# A nanobody against a MafI family immunity protein

Target, a MafI family immunity protein from Actinomycetes: MYWTEDRRRFQRLVEALSGRADAQAEAEIGAPLDPRLADSVVDVMAGEEQLGLDTLCVNVLDYRVRLTGEEYAAITDLAGRWDLDVRVIDGLKELVISDDASE

Starting nanobody (VHH): QLQLVESGGGLVQAGGSLRLSCTASGSISDMGWFRQGPGKEREFVAVIFRDSGLTYYVDSVKGRFTISRDNAKNTLYLQMNSLKSEDTAVYYCAAQDGADPNDDYWGKGTRVTVSS

Residues are numbered sequentially along each chain, with no antibody numbering scheme. All complexes are computer models, and all binding outcomes are predicted from them rather than measured.

The site combines the target's N-terminal loop (M1, Y2, W3), a polar helical face (R8, Q11, E15) and a hydrophobic helical patch (A38, V41, V42, M45, A46). At the start, binder D30, V47, Q96 and D104 surround target W3. Binder F49 and L54 lie on the polar face, binder F44 covers part of the patch, and binder Y56 spans the two.

Each variant is built on the incumbent, the best design so far, and compared with it. Substitutions are always in the binder and carry forward only when a variant becomes the incumbent.

## The helical surface and the N-terminal loop

Problem: If you try Y56S/A94F, what predicted outcome for binding do you anticipate?

Solution: A large decline. Binder Y56, at the end of CDR2, hydrogen-bonds to target Q11 and rests against target A38 and V41, while binder A94 grazes target W3. The variant cannot be placed reliably on the target. Serine may leave a gap, or phenylalanine may crowd the tryptophan.

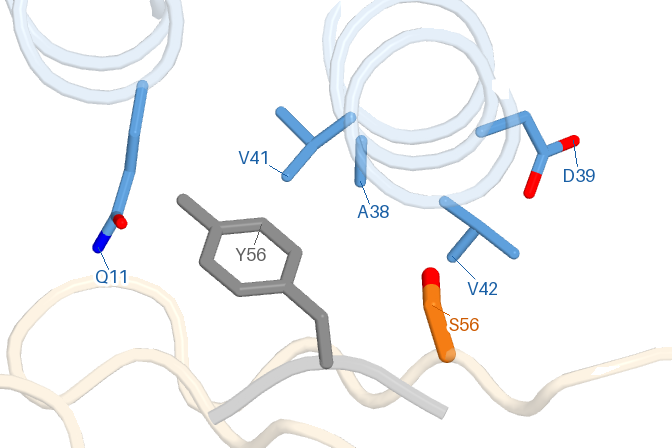
Y56S is shown with the old side chain in gray, the new one in orange, and target Q11, A38, D39, V41 and V42 in blue. In every panel, a dashed line is a polar contact in that particular model; only those that persist from model to model count as bonds in the text.

Problem: Estimate whether F49I/D104E improves, impairs or maintains predicted binding.

Solution: Likely improves, by a wide margin. In CDR2, I49 keeps the phenylalanine's contact with target Q11 but gives up target R8. In CDR3, D104 touches target M1 and W3 and hydrogen-bonds to the backbone of target Y2. E104 does all this, rests against target Y2, and also bonds to the backbone of target W3, which now sits snugly against binder A94.

Glutamate's extra methylene plausibly gives the carboxylate better reach, although the substitutions are not tested separately. Both carry forward in the new incumbent.

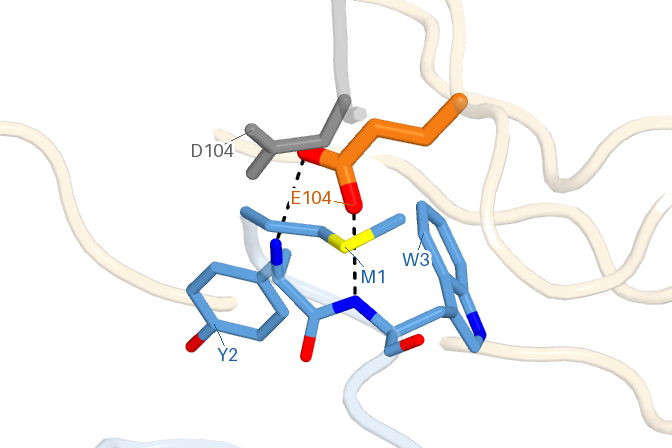
D104E is shown beside target M1, Y2 and W3.

Problem: Could Y56I/A95F cost the binder some of its modeled grip?

Solution: Yes, the predicted grip loosens greatly. Isoleucine cannot reproduce the hydrogen bond from binder Y56 to target Q11, and it lacks the ring that lies over target A38, V41 and V42. Phenylalanine adds bulk at the base of CDR3, where A95 only skims target W3. No dependable complex emerges to show which change matters more.

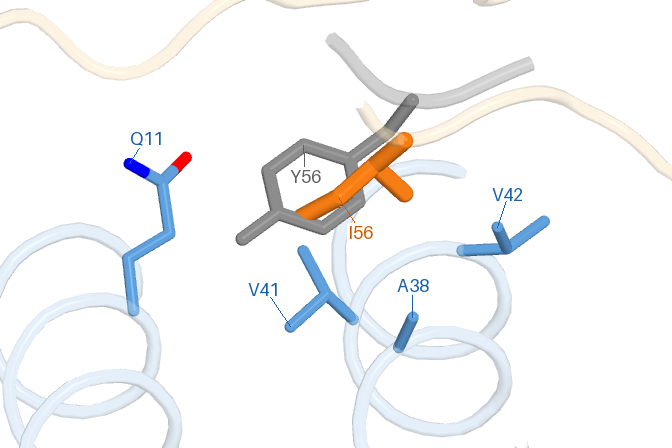
Y56I is shown with target Q11, A38, V41 and V42.

Problem: Would L54N be a gain or a loss for predicted binding?

Solution: Neither one, and the incumbent stays. Binder L54 leans on target E15, and asparagine keeps that contact while adding a hydrogen bond. Meanwhile binder Y56 leaves target Q11 and bonds to target E15. The polar contacts appear to be exchanged at roughly equal value.

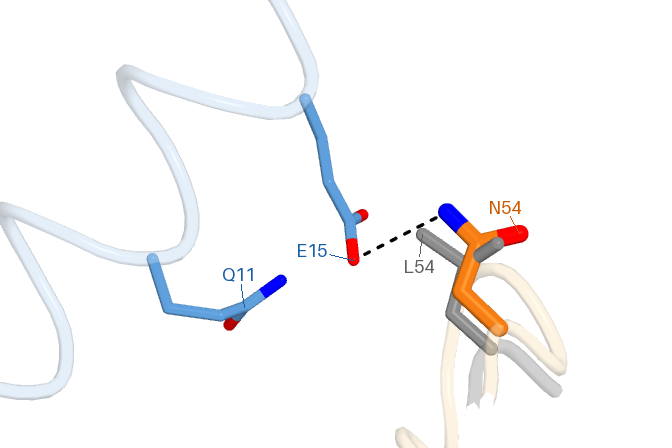
L54N is shown with target Q11 and E15.

Problem: Does L54V/E104S reduce the binder's predicted affinity?

Solution: Yes, it seems to fall steeply, and the model finds no convincing placement. Valine shortens the side chain facing target E15. Serine lacks the length and charge with which E104 engages target M1, Y2 and W3. Losing those backbone hydrogen bonds is a plausible cause, though valine may contribute.

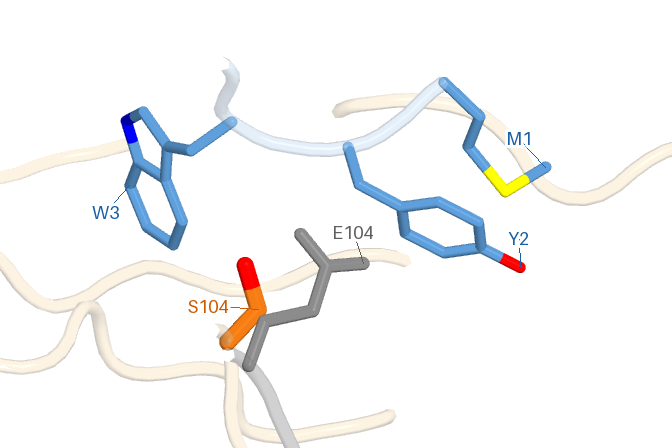
E104S is shown against target M1, Y2 and W3.

## Around target M1, W3 and R8

Problem: If you try D30L/A95Y, what do you anticipate for modeled binding?

Solution: A large decline. At the end of CDR1, L30 contacts target W3 as the aspartate does, while binder Y95 finds no lasting partner. Binder R42 gains a backbone hydrogen bond to target Y2, but binder A94 loses target W3, binder E104 stops resting against target Y2, and binder P101 loses its backbone bond to target R8. The larger side chains may disturb the fit around the target's loop.

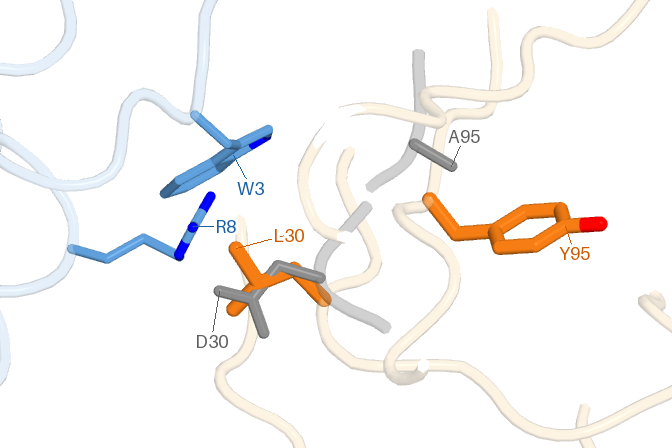
D30L/A95Y is shown with target W3 and R8.

Problem: Estimate whether I49F/E104F improves, impairs or maintains computed binding.

Solution: Likely impairs, severely. Binder position 49 returns to phenylalanine and still meets target Q11. Binder F104 touches target M1 and W3, but loses target Y2 and the glutamate's hydrogen bonds to the loop backbone. This suggests that nonpolar contact cannot replace those bonds, although the reversion at 49 may share the cost.

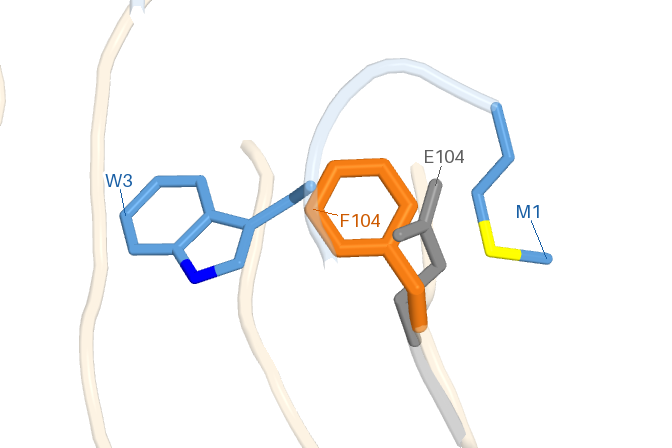
E104F is shown with target M1 and W3, with the old binder laid onto the new pose.

Problem: Could A95R/D103W cost the binder some of its grip?

Solution: Yes, the predicted grip loosens sharply. Both positions lie in CDR3 at the margin of the interface, with A95 brushing target W3 and D103 brushing target M1. The variant has no trustworthy bound arrangement. Such faint contacts do not explain the loss, but the bulky replacements may reshape CDR3.

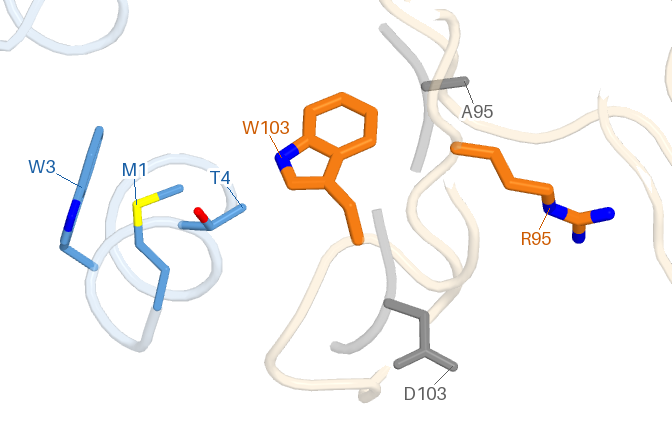
A95R/D103W is shown near target M1, W3 and T4.

Problem: Would N102D be a gain or a loss for modeled binding?

Solution: Neither one, so N102 stays. Asparagine and aspartate are similar in shape, and each makes only glancing contact from CDR3 with target M1 and R8. A negative charge near arginine might look useful, but no salt bridge appears.

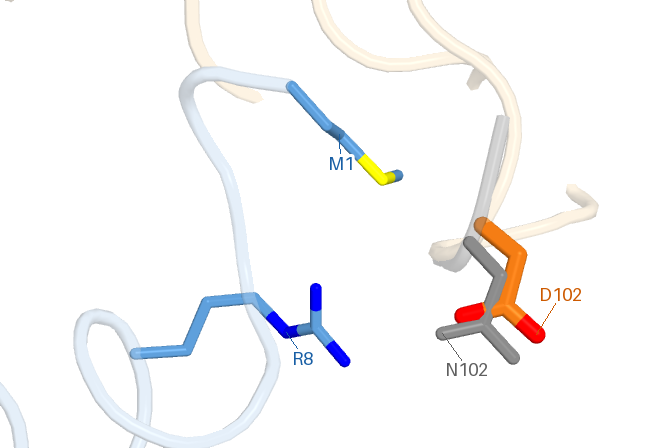
N102D is shown with target M1 and R8.

Problem: Does A95F/P101S reduce the binder's affinity for the target?

Solution: Yes, predicted affinity drops a long way. Binder P101 lies against target R8 and hydrogen-bonds to it through the backbone, whereas neither S101 nor F95 holds a steady contact. Binder Q96 now meets target R8 and binder R42 bonds to target Y2, but binder A94 loses target W3. Proline may hold CDR3 in a useful shape, though its removal cannot be separated from the new ring at 95.

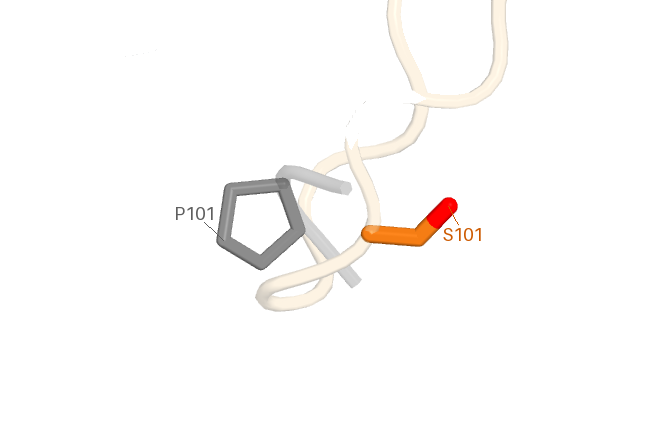
P101S is shown with the old binder laid onto the new pose and no target residue near enough to draw.

Problem: If you try A95M, what predicted outcome do you anticipate?

Solution: Essentially no change, and A95 stays. Methionine, like alanine, scarcely reaches target W3. Position 95 can evidently accept a longer, flexible side chain, so size alone may not explain the paired variants that put a ring or arginine here.

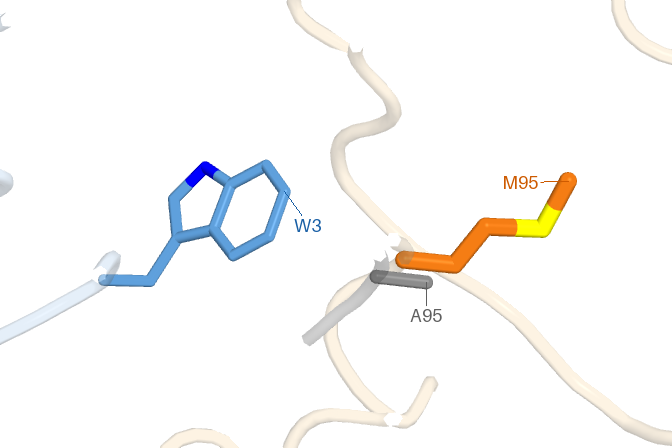
A95M is shown beside target W3.

## CDR1, CDR2 and the polar helical face

Problem: Estimate whether I49T improves, impairs or maintains predicted binding.

Solution: Likely impairs. Binder I49 sits against target Q11, which the smaller, more polar threonine hardly reaches. Binder L54 also loses target E15, and binder Y56 loses its hold on target Q11. Isoleucine's nonpolar bulk appears to help seat this whole stretch of CDR2 on the helix.

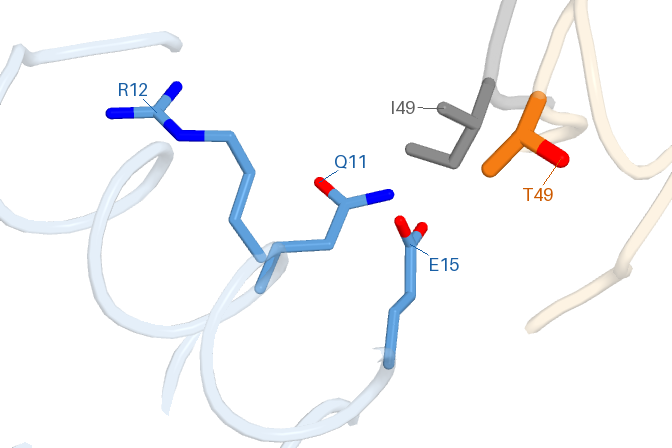
I49T is shown with target Q11, R12 and E15.

Problem: Could D30F cost the binder some of its modeled grip?

Solution: Yes, the predicted grip loosens drastically. Binder D30 lies against target W3, and with phenylalanine there the model gives no credible complex. Aromatic rings can stack on tryptophan, but only with enough room and a suitable angle. This position probably lacks that room or needs the aspartate's polarity.

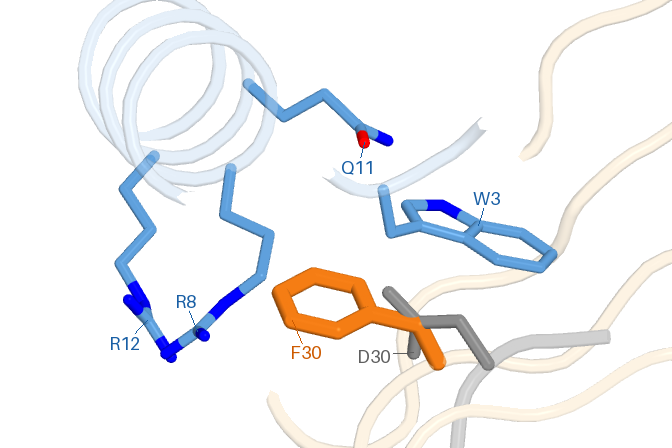
D30F is shown with target W3, R8, Q11 and R12.

Problem: Would G32V/N102M be a gain or a loss for computed binding?

Solution: A large loss. Just after CDR1, V32 presses on target W3, which glycine only grazes, and binder M102 makes fuller contact with target M1 than asparagine does. However, binder A94 loses target W3 and binder Y56 loses target Q11. Valine may occupy space that the tryptophan needs, though methionine's role is unresolved.

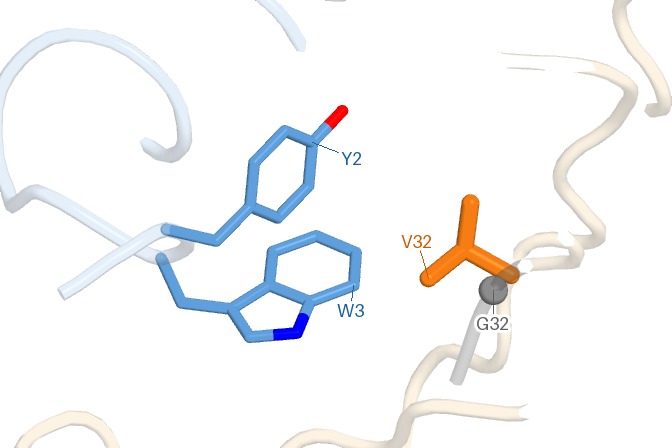
G32V is shown beside target Y2 and W3.

Problem: Does L54S/Q96E reduce the binder's predicted affinity?

Solution: Yes, it seems to decrease. Binder S54 trades leucine's close fit against target E15 for a hydrogen bond. In CDR3, E96 keeps the glutamine's contact with target W3 and adds a salt bridge to target R8. The new polar bonds may not repay the lost packing or the cost of stripping water from a charge, and either substitution could be responsible.

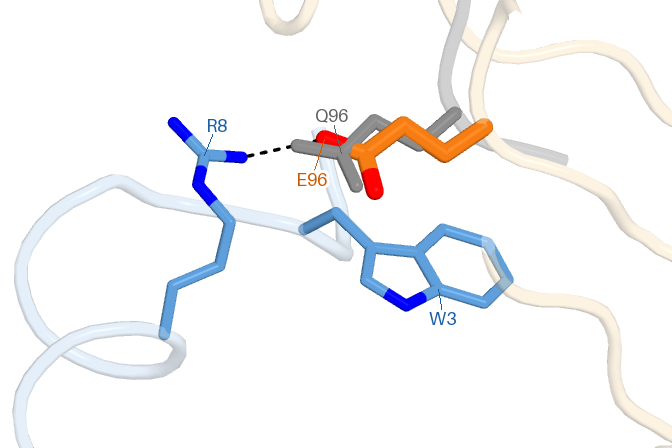
Q96E is shown with target W3 and R8.

Problem: If you try D51A/Y56L, what do you anticipate for predicted binding?

Solution: A large decline, with no reliable placement on the target. Binder D51 in CDR2 only brushes target R12, whereas Y56 links target Q11 to the hydrophobic patch. Leucine is nonpolar but has neither tyrosine's reach nor its hydroxyl. That makes it the likelier cause, although D51 may support the loop's shape.

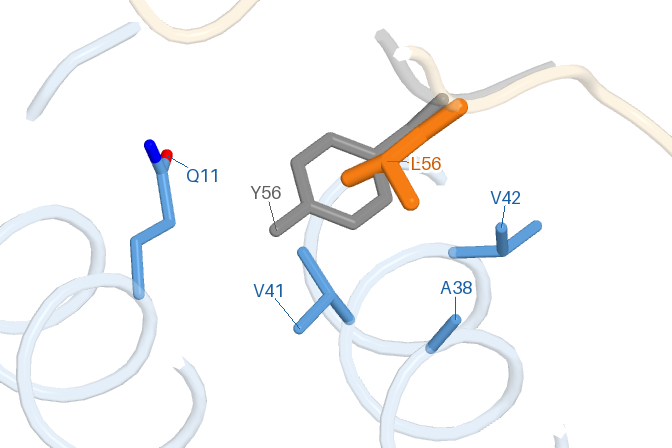
Y56L is shown with target Q11, A38, V41 and V42.

Problem: Estimate whether Y56E improves, impairs or maintains modeled binding.

Solution: Likely impairs, heavily, leaving the bound arrangement uncertain. Here the effect belongs to position 56 alone. Glutamate can accept hydrogen bonds, but it replaces the ring covering target A38, V41 and V42 with a negative charge near target D39. A need for tyrosine's broad ring and polar tip would also fit the serine, isoleucine and leucine variants.

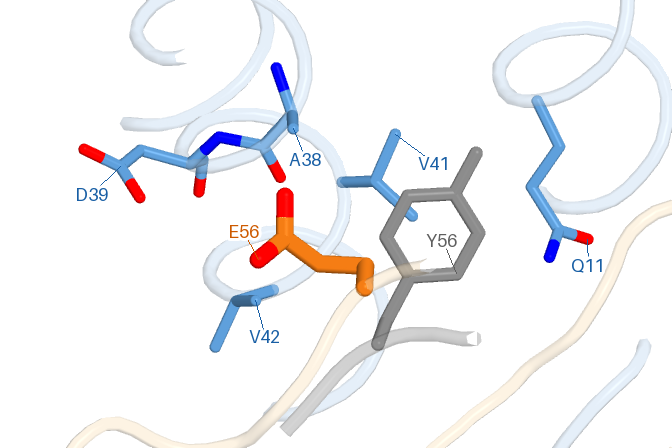
Y56E is shown with target Q11, A38, D39, V41 and V42.

Problem: Could M31A cost the binder some of its grip?

Solution: No, the predicted grip tightens, and this variant becomes the incumbent. Both methionine and alanine make only marginal contact with target W3, so the contacts do not explain the gain. This position usually points into a nanobody's core, and a smaller residue may let its neighbors settle differently around the tryptophan.

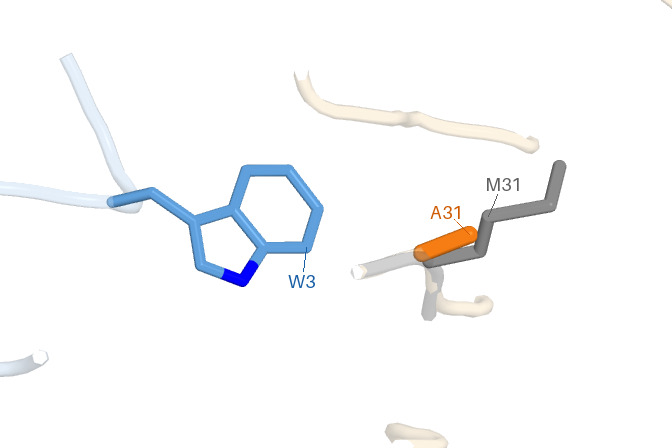
M31A is shown near target W3.

Problem: Would S29G/L54R be a gain or a loss for predicted binding?

Solution: A gain, and both substitutions join the incumbent. Binder R54 keeps leucine's contact with target E15 and extends to hydrogen-bond with target S18. Its long stem and positive tip plausibly suit this acidic, polar spot. Position 29 in CDR1 has no stable target contact before or after, but glycine could help through loop shape, so the credit belongs to the pair.

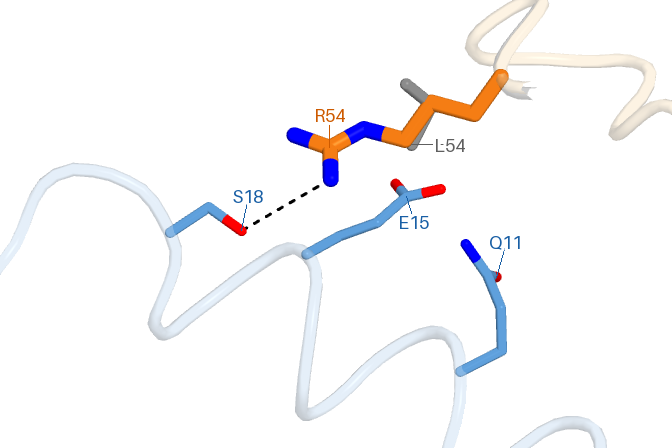
L54R is shown with target Q11, E15 and S18.

## The whole interface

The best design carries S29G/M31A/F49I/L54R/D104E. Its predicted binding is far better than that of the starting nanobody, and its interface is modeled with confidence.

Final sequence: QLQLVESGGGLVQAGGSLRLSCTASGSIGDAGWFRQGPGKEREFVAVIIRDSGRTYYVDSVKGRFTISRDNAKNTLYLQMNSLKSEDTAVYYCAAQDGADPNDEYWGKGTRVTVSS

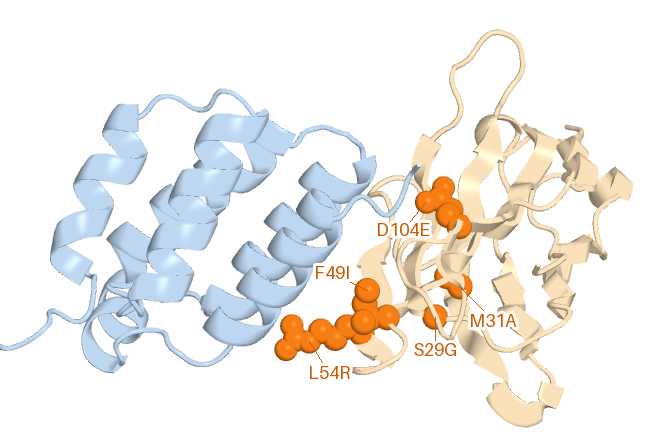
The final complex is shown with the target in pale blue, the binder in pale orange, and side chains that differ from the start as orange spheres.

At the target's N-terminal loop, the predictions favor a close fit around W3 together with hydrogen bonds to the backbone. Glutamate at binder position 104 supplies those bonds, while binder D30, F34, A94 and Q96 line the space around the tryptophan. The favored designs keep glycine at 32 and proline at 101, whose backbone bonds to target R8. Alanine is preferred to methionine at 31.

On the helices, the predictions favor tyrosine at binder position 56, linking target Q11 to the hydrophobic patch that binder F44 and V47 also cover. Isoleucine suits position 49 better than threonine. Position 54 tolerates leucine or asparagine, and in the best design it holds an arginine that spans target E15 and S18.

The predictions argue against replacing binder Y56 or putting phenylalanine at 30. With less certainty, because the evidence comes from paired substitutions, they also discourage removing the carboxylate at 104, enlarging 32 or 94, and placing rings at 95 or 103. An added contact is no guarantee of better predicted binding, especially when existing ones are lost along the way.